Client: What is the target, and where does the binder sit on it?

Consultant: It is a DUF385 domain-containing protein from Actinomycetes, possibly just one domain of it. The site spans helices, a strand and neighboring loops, with many hydrophobic side chains and accessible backbone groups.

Client: The binder is a 94-residue minibinder, and these are the sequences.

Target: MAAVDGGFVAELTYGTDVAWYRNVVAAGHGVLVFKGVEYAIAGIEPYPAEPGRRAFGFPAELILRLLRRQEFRFLRIAKDQPQ

Starting binder: HSHLSRKIARKIQRIIVKAIKQMINITKSELATAQAALKQKRARDAAIAAGEAEPNPNGPSEQEIIADLKHIKNELKILKILLKINKKILKKLN

In silico complex, binder last:
């Protein structure tokens, strides 16, 4: 994941079939761990691929572009959680 | 004997090491997120057995989450090995 304003951008290496993603979608909420901190996720939204790759920054951005990674999601942090 | 060749090789190798470090950090976050998902799945399954929650047929099974955890752990192990190898290569170029 990469941190962005209000949440995180996740890249779905194995598409939408990964279990943690399906768990959050099915529940309508979930927990995301970033740099050892647990964040409550209130929602998931599609995220455009070009800004999605840019959110990871160099050199990961270049790798994601070369591997043609297209599946990104925005994970919105719940209002009353630390960032 | 090309000093420029060695300089270019060092720059490329630094990028490779940085990329592997970044991928390790991403994979660690995915692992911890999947571990939290397993904990939540087990808690929800216990609540369902106690009659305190309804089943969710659209969500993954515990076995699917465990399989994801295995996959992520293997990726992290491979990445850590790649980091060690590429750090040794970089050290030889300095």
């Amino acid at each position: 994941m990469a941190a962005v304003d209000g949440g995180f951008v996740a890249e779905l290496t194995y598409g939408t079939d990964v279990a943690w993603y399906r768990n959050v979608v099915a529940a309508g909420h979930g927990v995301l761990v970033f740099k050892g901190v647990e964040y409550a996720i209130a929602g998931i939204e599609p995220y455009p691929a070009e800004p999605g790759r840019r959110a990871f920054g160099f050199p990961a951005e270049l790798i994601l572009r070369l591997l043609r990674r297209q599946e990104f999601r925005f994970l919105r942090i719940a209002k009353d959680q630390p960032q | 004997h090309s000093h420029l060749s060695r300089k270019i090789a060092r720059k490329i190798q630094r990028i490779i090491v940085k990329a592997i470090k970044q991928m390790i950090n991403i994979t660690k976050s995915e692992l911890a997120t999947a571990q939290a998902a397993l904990k939540q799945k087990r808690a929800r399954d216990a609540a369902i057995a106690a009659g305190e929650a309804e089943p969710n047929p659209n969500g993954p099974s515990e076995q699917e989450i465990i399989a994801d955890l295995k996959h992520i752990k293997n990726e992290l192990k491979i990445l850590k090995i790649l980091l060690k190898i590429n750090k040794k290569i970089l050290k030889k170029l300095n």

Consultant: All structures and binding effects here are computed, and none is measured. The binder's first helix runs past target F56 to A60 and the strand around target V33. Its loop and second helix meet target Y14, A19, R22 and N23. Every mutation is in the binder, and each mutant is compared with the template, the best design so far.

Client: Would you expect I20F/S29D/G59A to bind less well than the starting design?

Consultant: No, better binding is expected, and it becomes the template. In the first helix, binder S29 only grazes the target, whereas D29 packs against target F34 and hydrogen-bonds to the backbone of K35. Binder position 20 has no stable contact before or after, and loop position 59 stays peripheral. The aspartate is a plausible contributor, but the three mutations are not separated.

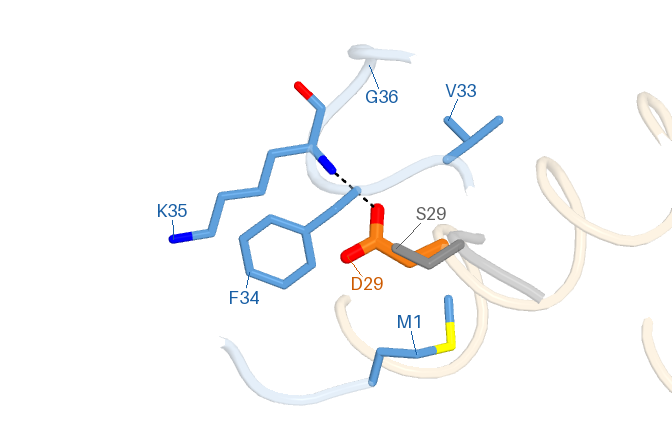
S29D beside target F34 and K35, with the old side chain gray, the new one orange and target residues blue. Throughout, dashed lines are the polar contacts of just the one model drawn; the text counts only contacts that most of the models share.

Client: Is T33V likely to hurt the interaction?

Consultant: Yes, it is predicted to hurt, so the template stays. The first-helix threonine hydrogen-bonds to the backbone of target V33. Valine, lacking the hydroxyl, packs against target W20 and L32 instead, and binder D29 also loses its bond to target K35. In this setting, the packing apparently fails to repay those losses.

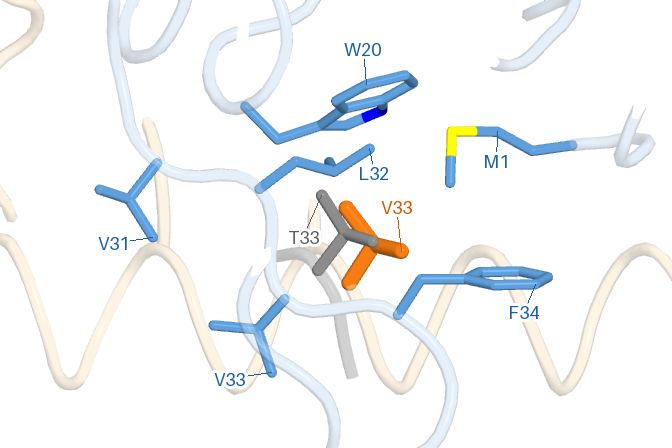
T33V with target W20, L32, V33 and F34.

Client: Claim: A32V/Q40A/E64Q is predicted to bind better than the template. Agree or disagree?

Consultant: Disagree; it is predicted to bind far worse and is dropped. In the template, binder A32 and Q40 rest on target V33 and V31, and second-helix E64 forms a salt bridge with target R22. The mutant has no reliable modelled placement, so its contacts are unknown. Crowding at 32, lost packing at 40 or lost charge at 64 could each matter.

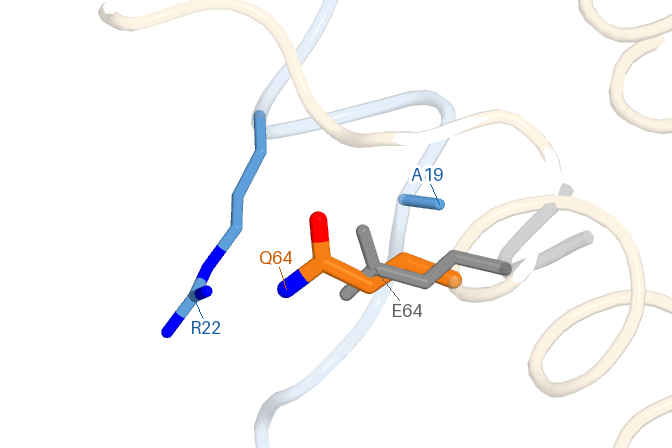
E64Q with target A19 and R22.

Client: Label A19G as gain, loss or neutral for binding.

Consultant: A predicted gain, and the new template. Binder A19 in the first helix packs against target P59, which glycine only brushes. Meanwhile binder F20, Q22 and M23 gain packing on target I63, P59 and L64, respectively. Glycine usually costs helix stability, but losing the methyl may let these neighbors settle closer.

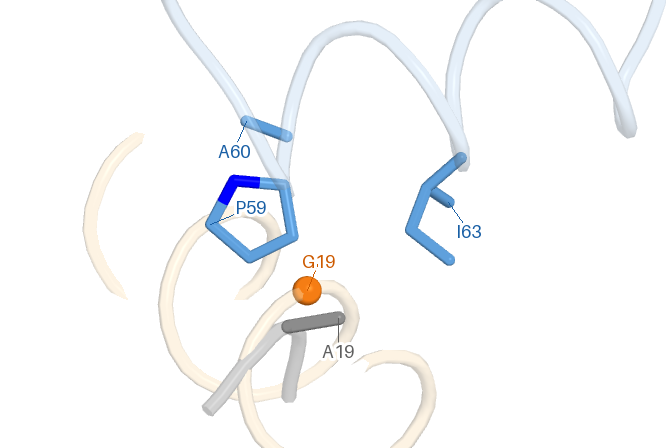
A19G with target P59, A60 and I63.

Client: Is weaker binding predicted for D29F?

Consultant: Yes, far weaker binding is predicted, and the aspartate stays. Phenylalanine packs against target F34 and K35 but cannot hydrogen-bond to the K35 backbone. A bulky ring seems a poor substitute for a carboxylate beside this lysine.

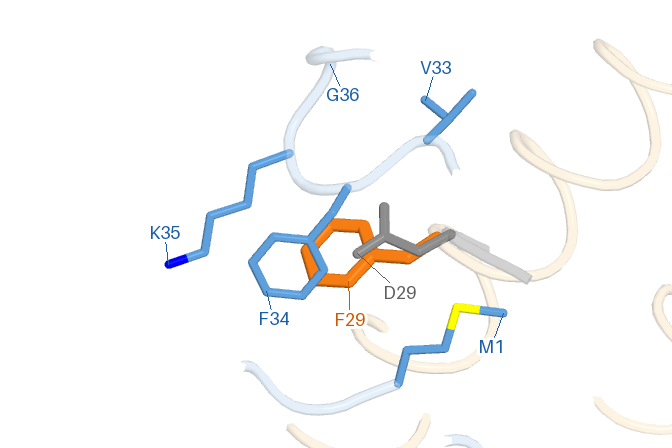
D29F with target V33, F34 and K35.

Client: Is D29E/P60V likely to hurt?

Consultant: No, predicted binding stays about the same, as does the template. Glutamate preserves both the packing on target F34 and the bond to the K35 backbone, consistent with the carboxylate mattering more than its reach. In the binder's loop, valine retains proline's contacts with target A19, R22 and N23 and adds a backbone hydrogen bond to N23.

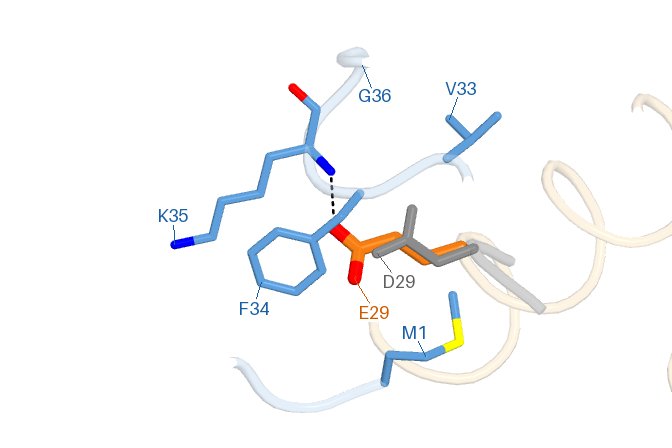
D29E with target V33, F34 and K35.

Client: Claim: A37F is predicted to be a better binder. Agree or disagree?

Consultant: Disagree; it is computed to be about equal and is not kept. This first-helix alanine touches target W20, and the ring also reaches A19 and N23. However, binder T33 loses its packing on target W20, and binder N56 its bond to target A26, which may cancel the benefit.

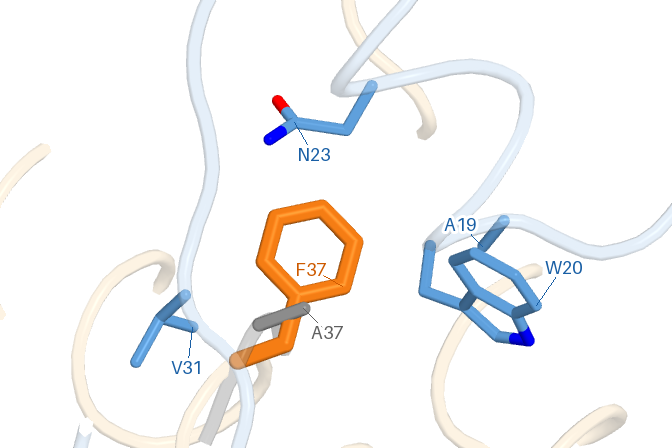
A37F with target A19, W20 and N23.

Client: Is D68E a gain, a loss or neutral?

Consultant: Neutral in the prediction, so D68 remains. From the second helix, both acids hydrogen-bond to the backbone of target A19 and W20. The longer glutamate adds packing on target V18, but binder F20 and M23 lose their contacts with target I63 and L64.

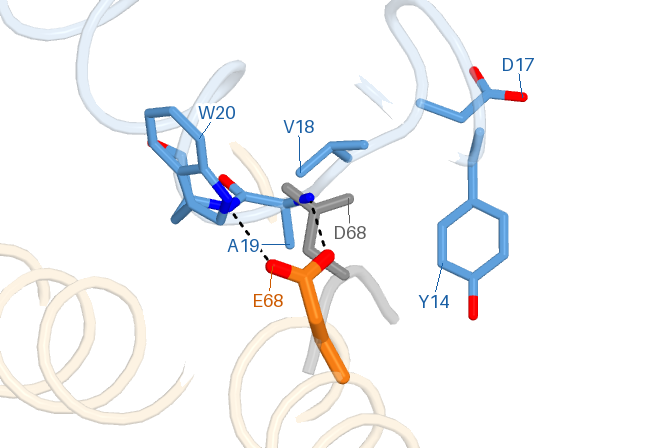
D68E with target V18, A19 and W20.

Client: Would you expect I16L/T33V to bind less well than the template?

Consultant: No, better binding is expected, and both mutations are carried forward. First-helix position 16 remains marginal, with leucine skimming target L62, I63 and L66. Valine at 33 again gives up the backbone bond, but now packs against target F34 as well as W20 and L32. Binder D29 trades its backbone bond for a salt bridge with target K35. Since T33V alone is unfavorable on the earlier template, the difference may lie with I16L, the inherited A19G, or both.

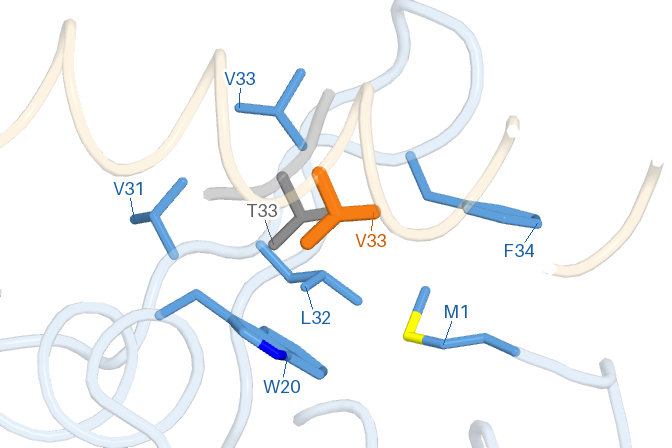
T33V with target W20, L32, V33 and F34.

Client: Is K18R/A37V/Q40M likely to harm the interaction?

Consultant: No, binding is predicted to stay much the same, and none is adopted. Along the first helix, arginine packs on target P59 as lysine does, and valine stays against target W20 and N23. Methionine replaces glutamine's bond to the target V31 backbone with packing on that residue, perhaps an even trade.

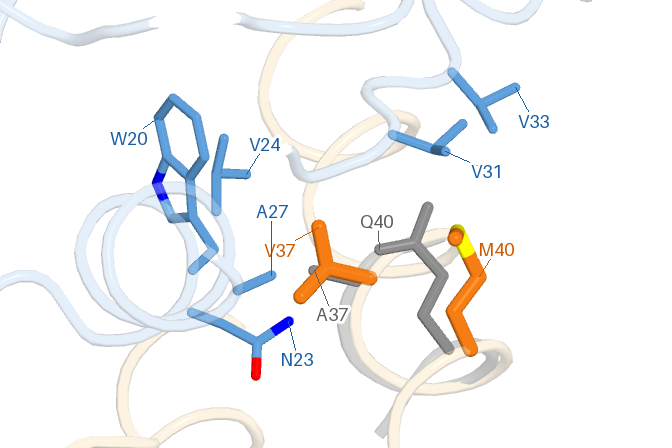
A37V and Q40M with target W20, N23 and V31.

Client: Claim: Q13T/K18A/E30D is expected to bind better. Agree or disagree?

Consultant: Agree, it is predicted to bind better and becomes the template. All three lie in the first helix. Position 13 has no lasting contact either way, and alanine at 18 gives up most of the packing on target P59. Binder E30 lies against target W20, whereas the shorter D30 hydrogen-bonds to the backbone of target M1. Binder R44, N56 and E75 also gain contacts with target H29, A27 and T13, respectively. No single mutation can take the credit.

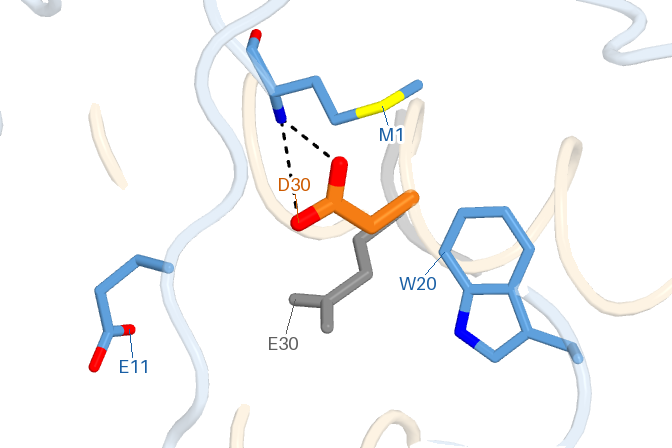
E30D with target M1, E11 and W20.

Client: Label D68S as gain, loss or neutral.

Consultant: Predicted neutral, leaving the template unchanged. Aspartate bonds to the backbone of target A19 and W20. Serine keeps the A19 bond and packs on W20, suggesting that the negative charge is dispensable.

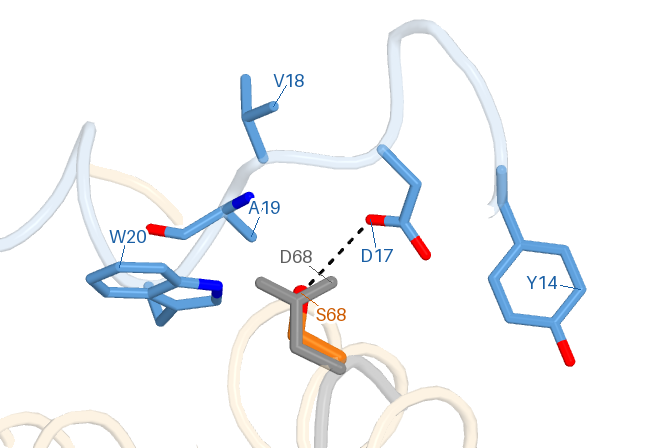
D68S with target V18, A19 and W20.

Client: Is weaker binding predicted for V17I/D68L/L79Y?

Consultant: No, comparable binding is predicted, and the template stands. Binder position 17 has no steady contact with either side chain. Leucine at 68 loses both backbone bonds and keeps only the packing on target W20. In the same helix, tyrosine at 79 packs against target L67, which leucine scarcely reaches. That may compensate, or the bonds at 68 may be worth little.

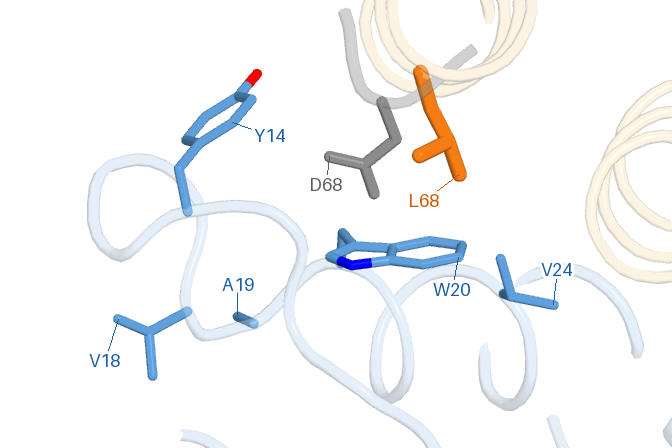
D68L with target V18, A19 and W20.

Client: Is K41Q likely to hurt?

Consultant: No, the modelled binding is about the same, so K41 stays. This first-helix lysine hardly meets target N23, while glutamine hydrogen-bonds to it. Binder N56 loses its bond to target A27, however, which may offset the new one.

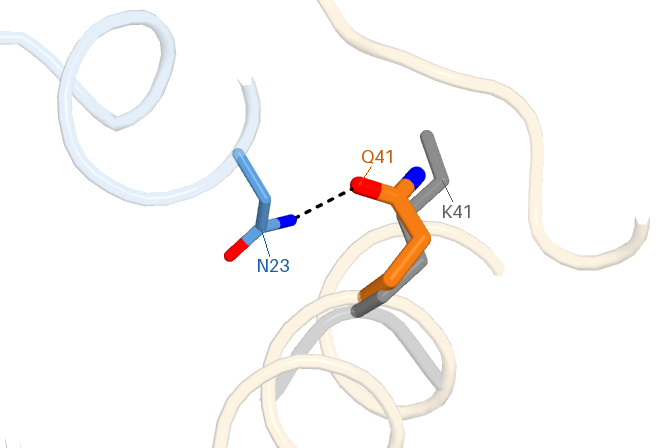
K41Q with target N23.

Client: Claim: N56Q/P60T/I72V is expected to be a better binder. Agree or disagree?

Consultant: Disagree; it is predicted to be about equal and is set aside. In the loop, glutamine keeps asparagine's bond to the target A27 backbone but loses the one to A26. Threonine at 60 adds hydrogen bonds to target A19 and N23 while losing the packing on R22. Shortening second-helix I72 removes only a faint contact with target W20. These exchanges seem to balance.

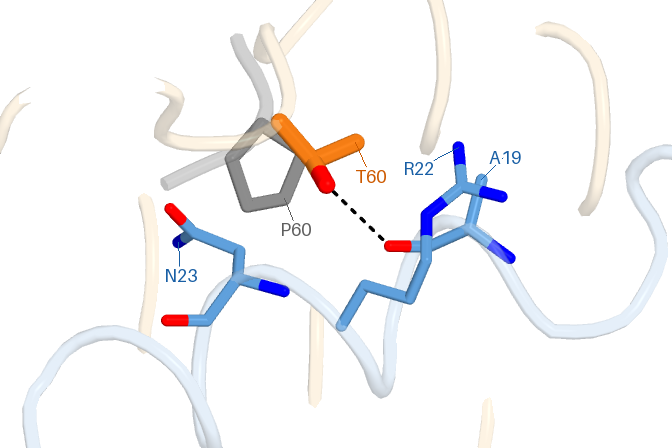
P60T with target A19, R22 and N23.

Client: Is V33Q/R44Q/H71F a gain, a loss or neutral?

Consultant: A predicted loss, so the template holds. Glutamine at 33 restores a bond to the target V33 backbone but loses valine's packing on target M1 and F34. First-helix R44 bonds to and packs against target H29, and glutamine does neither. Phenylalanine at 71, in the second helix, loses most of histidine's contact with target Y14. Binder D29 also loses its salt bridge, so the blame cannot be assigned to one mutation.

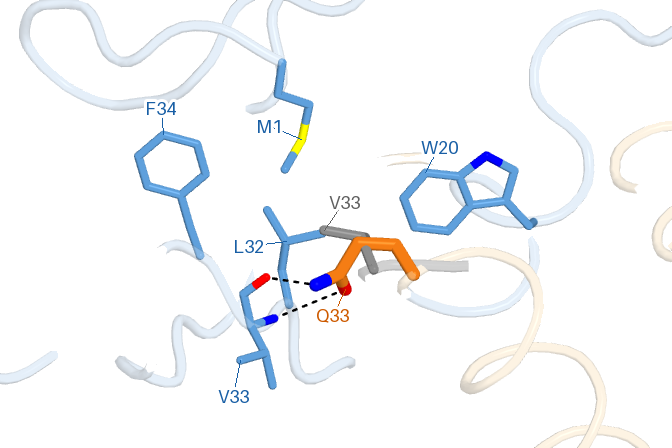
V33Q with target M1, W20, L32, V33 and F34.

Client: Which design is best overall?

Consultant: The one carrying Q13T/I16L/K18A/A19G/I20F/S29D/E30D/T33V/G59A. It is predicted to bind far better than the start, with a confidently modelled interface.

Final binder: HSHLSRKIARKITRILVAGFKQMINITKDDLAVAQAALKQKRARDAAIAAGEAEPNPNAPSEQEIIADLKHIKNELKILKILLKINKKILKKLN

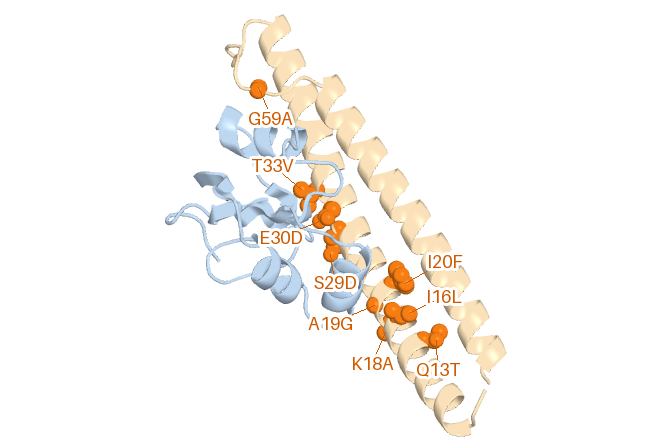
The final complex, with the target pale blue, the binder pale orange and side chains that differ from the start as orange spheres.

Client: What does this target want from a binder?

Consultant: The predictions favor a carboxylate at binder position 29, beside target F34 and K35, and glycine at 19, with binder F20 and M23 lying against target I63 and L64. Valine at 33 suits the hydrophobic patch around target W20, L32 and F34, though it is favored only alongside L16 and G19.

Polar contacts surround that packing: binder D30, Q40 and N56 bond to the target backbone, binder R44 meets target H29, and binder E64 pairs with target R22. Their individual worth is unresolved. Binder positions 37, 41, 60 and 68 appear tolerant, and extra contacts there bring no predicted gain.

The predictions argue against a bulky aromatic at 29, and against the combinations A32V/Q40A/E64Q and V33Q/R44Q/H71F, each of which changes several residues that touch the target.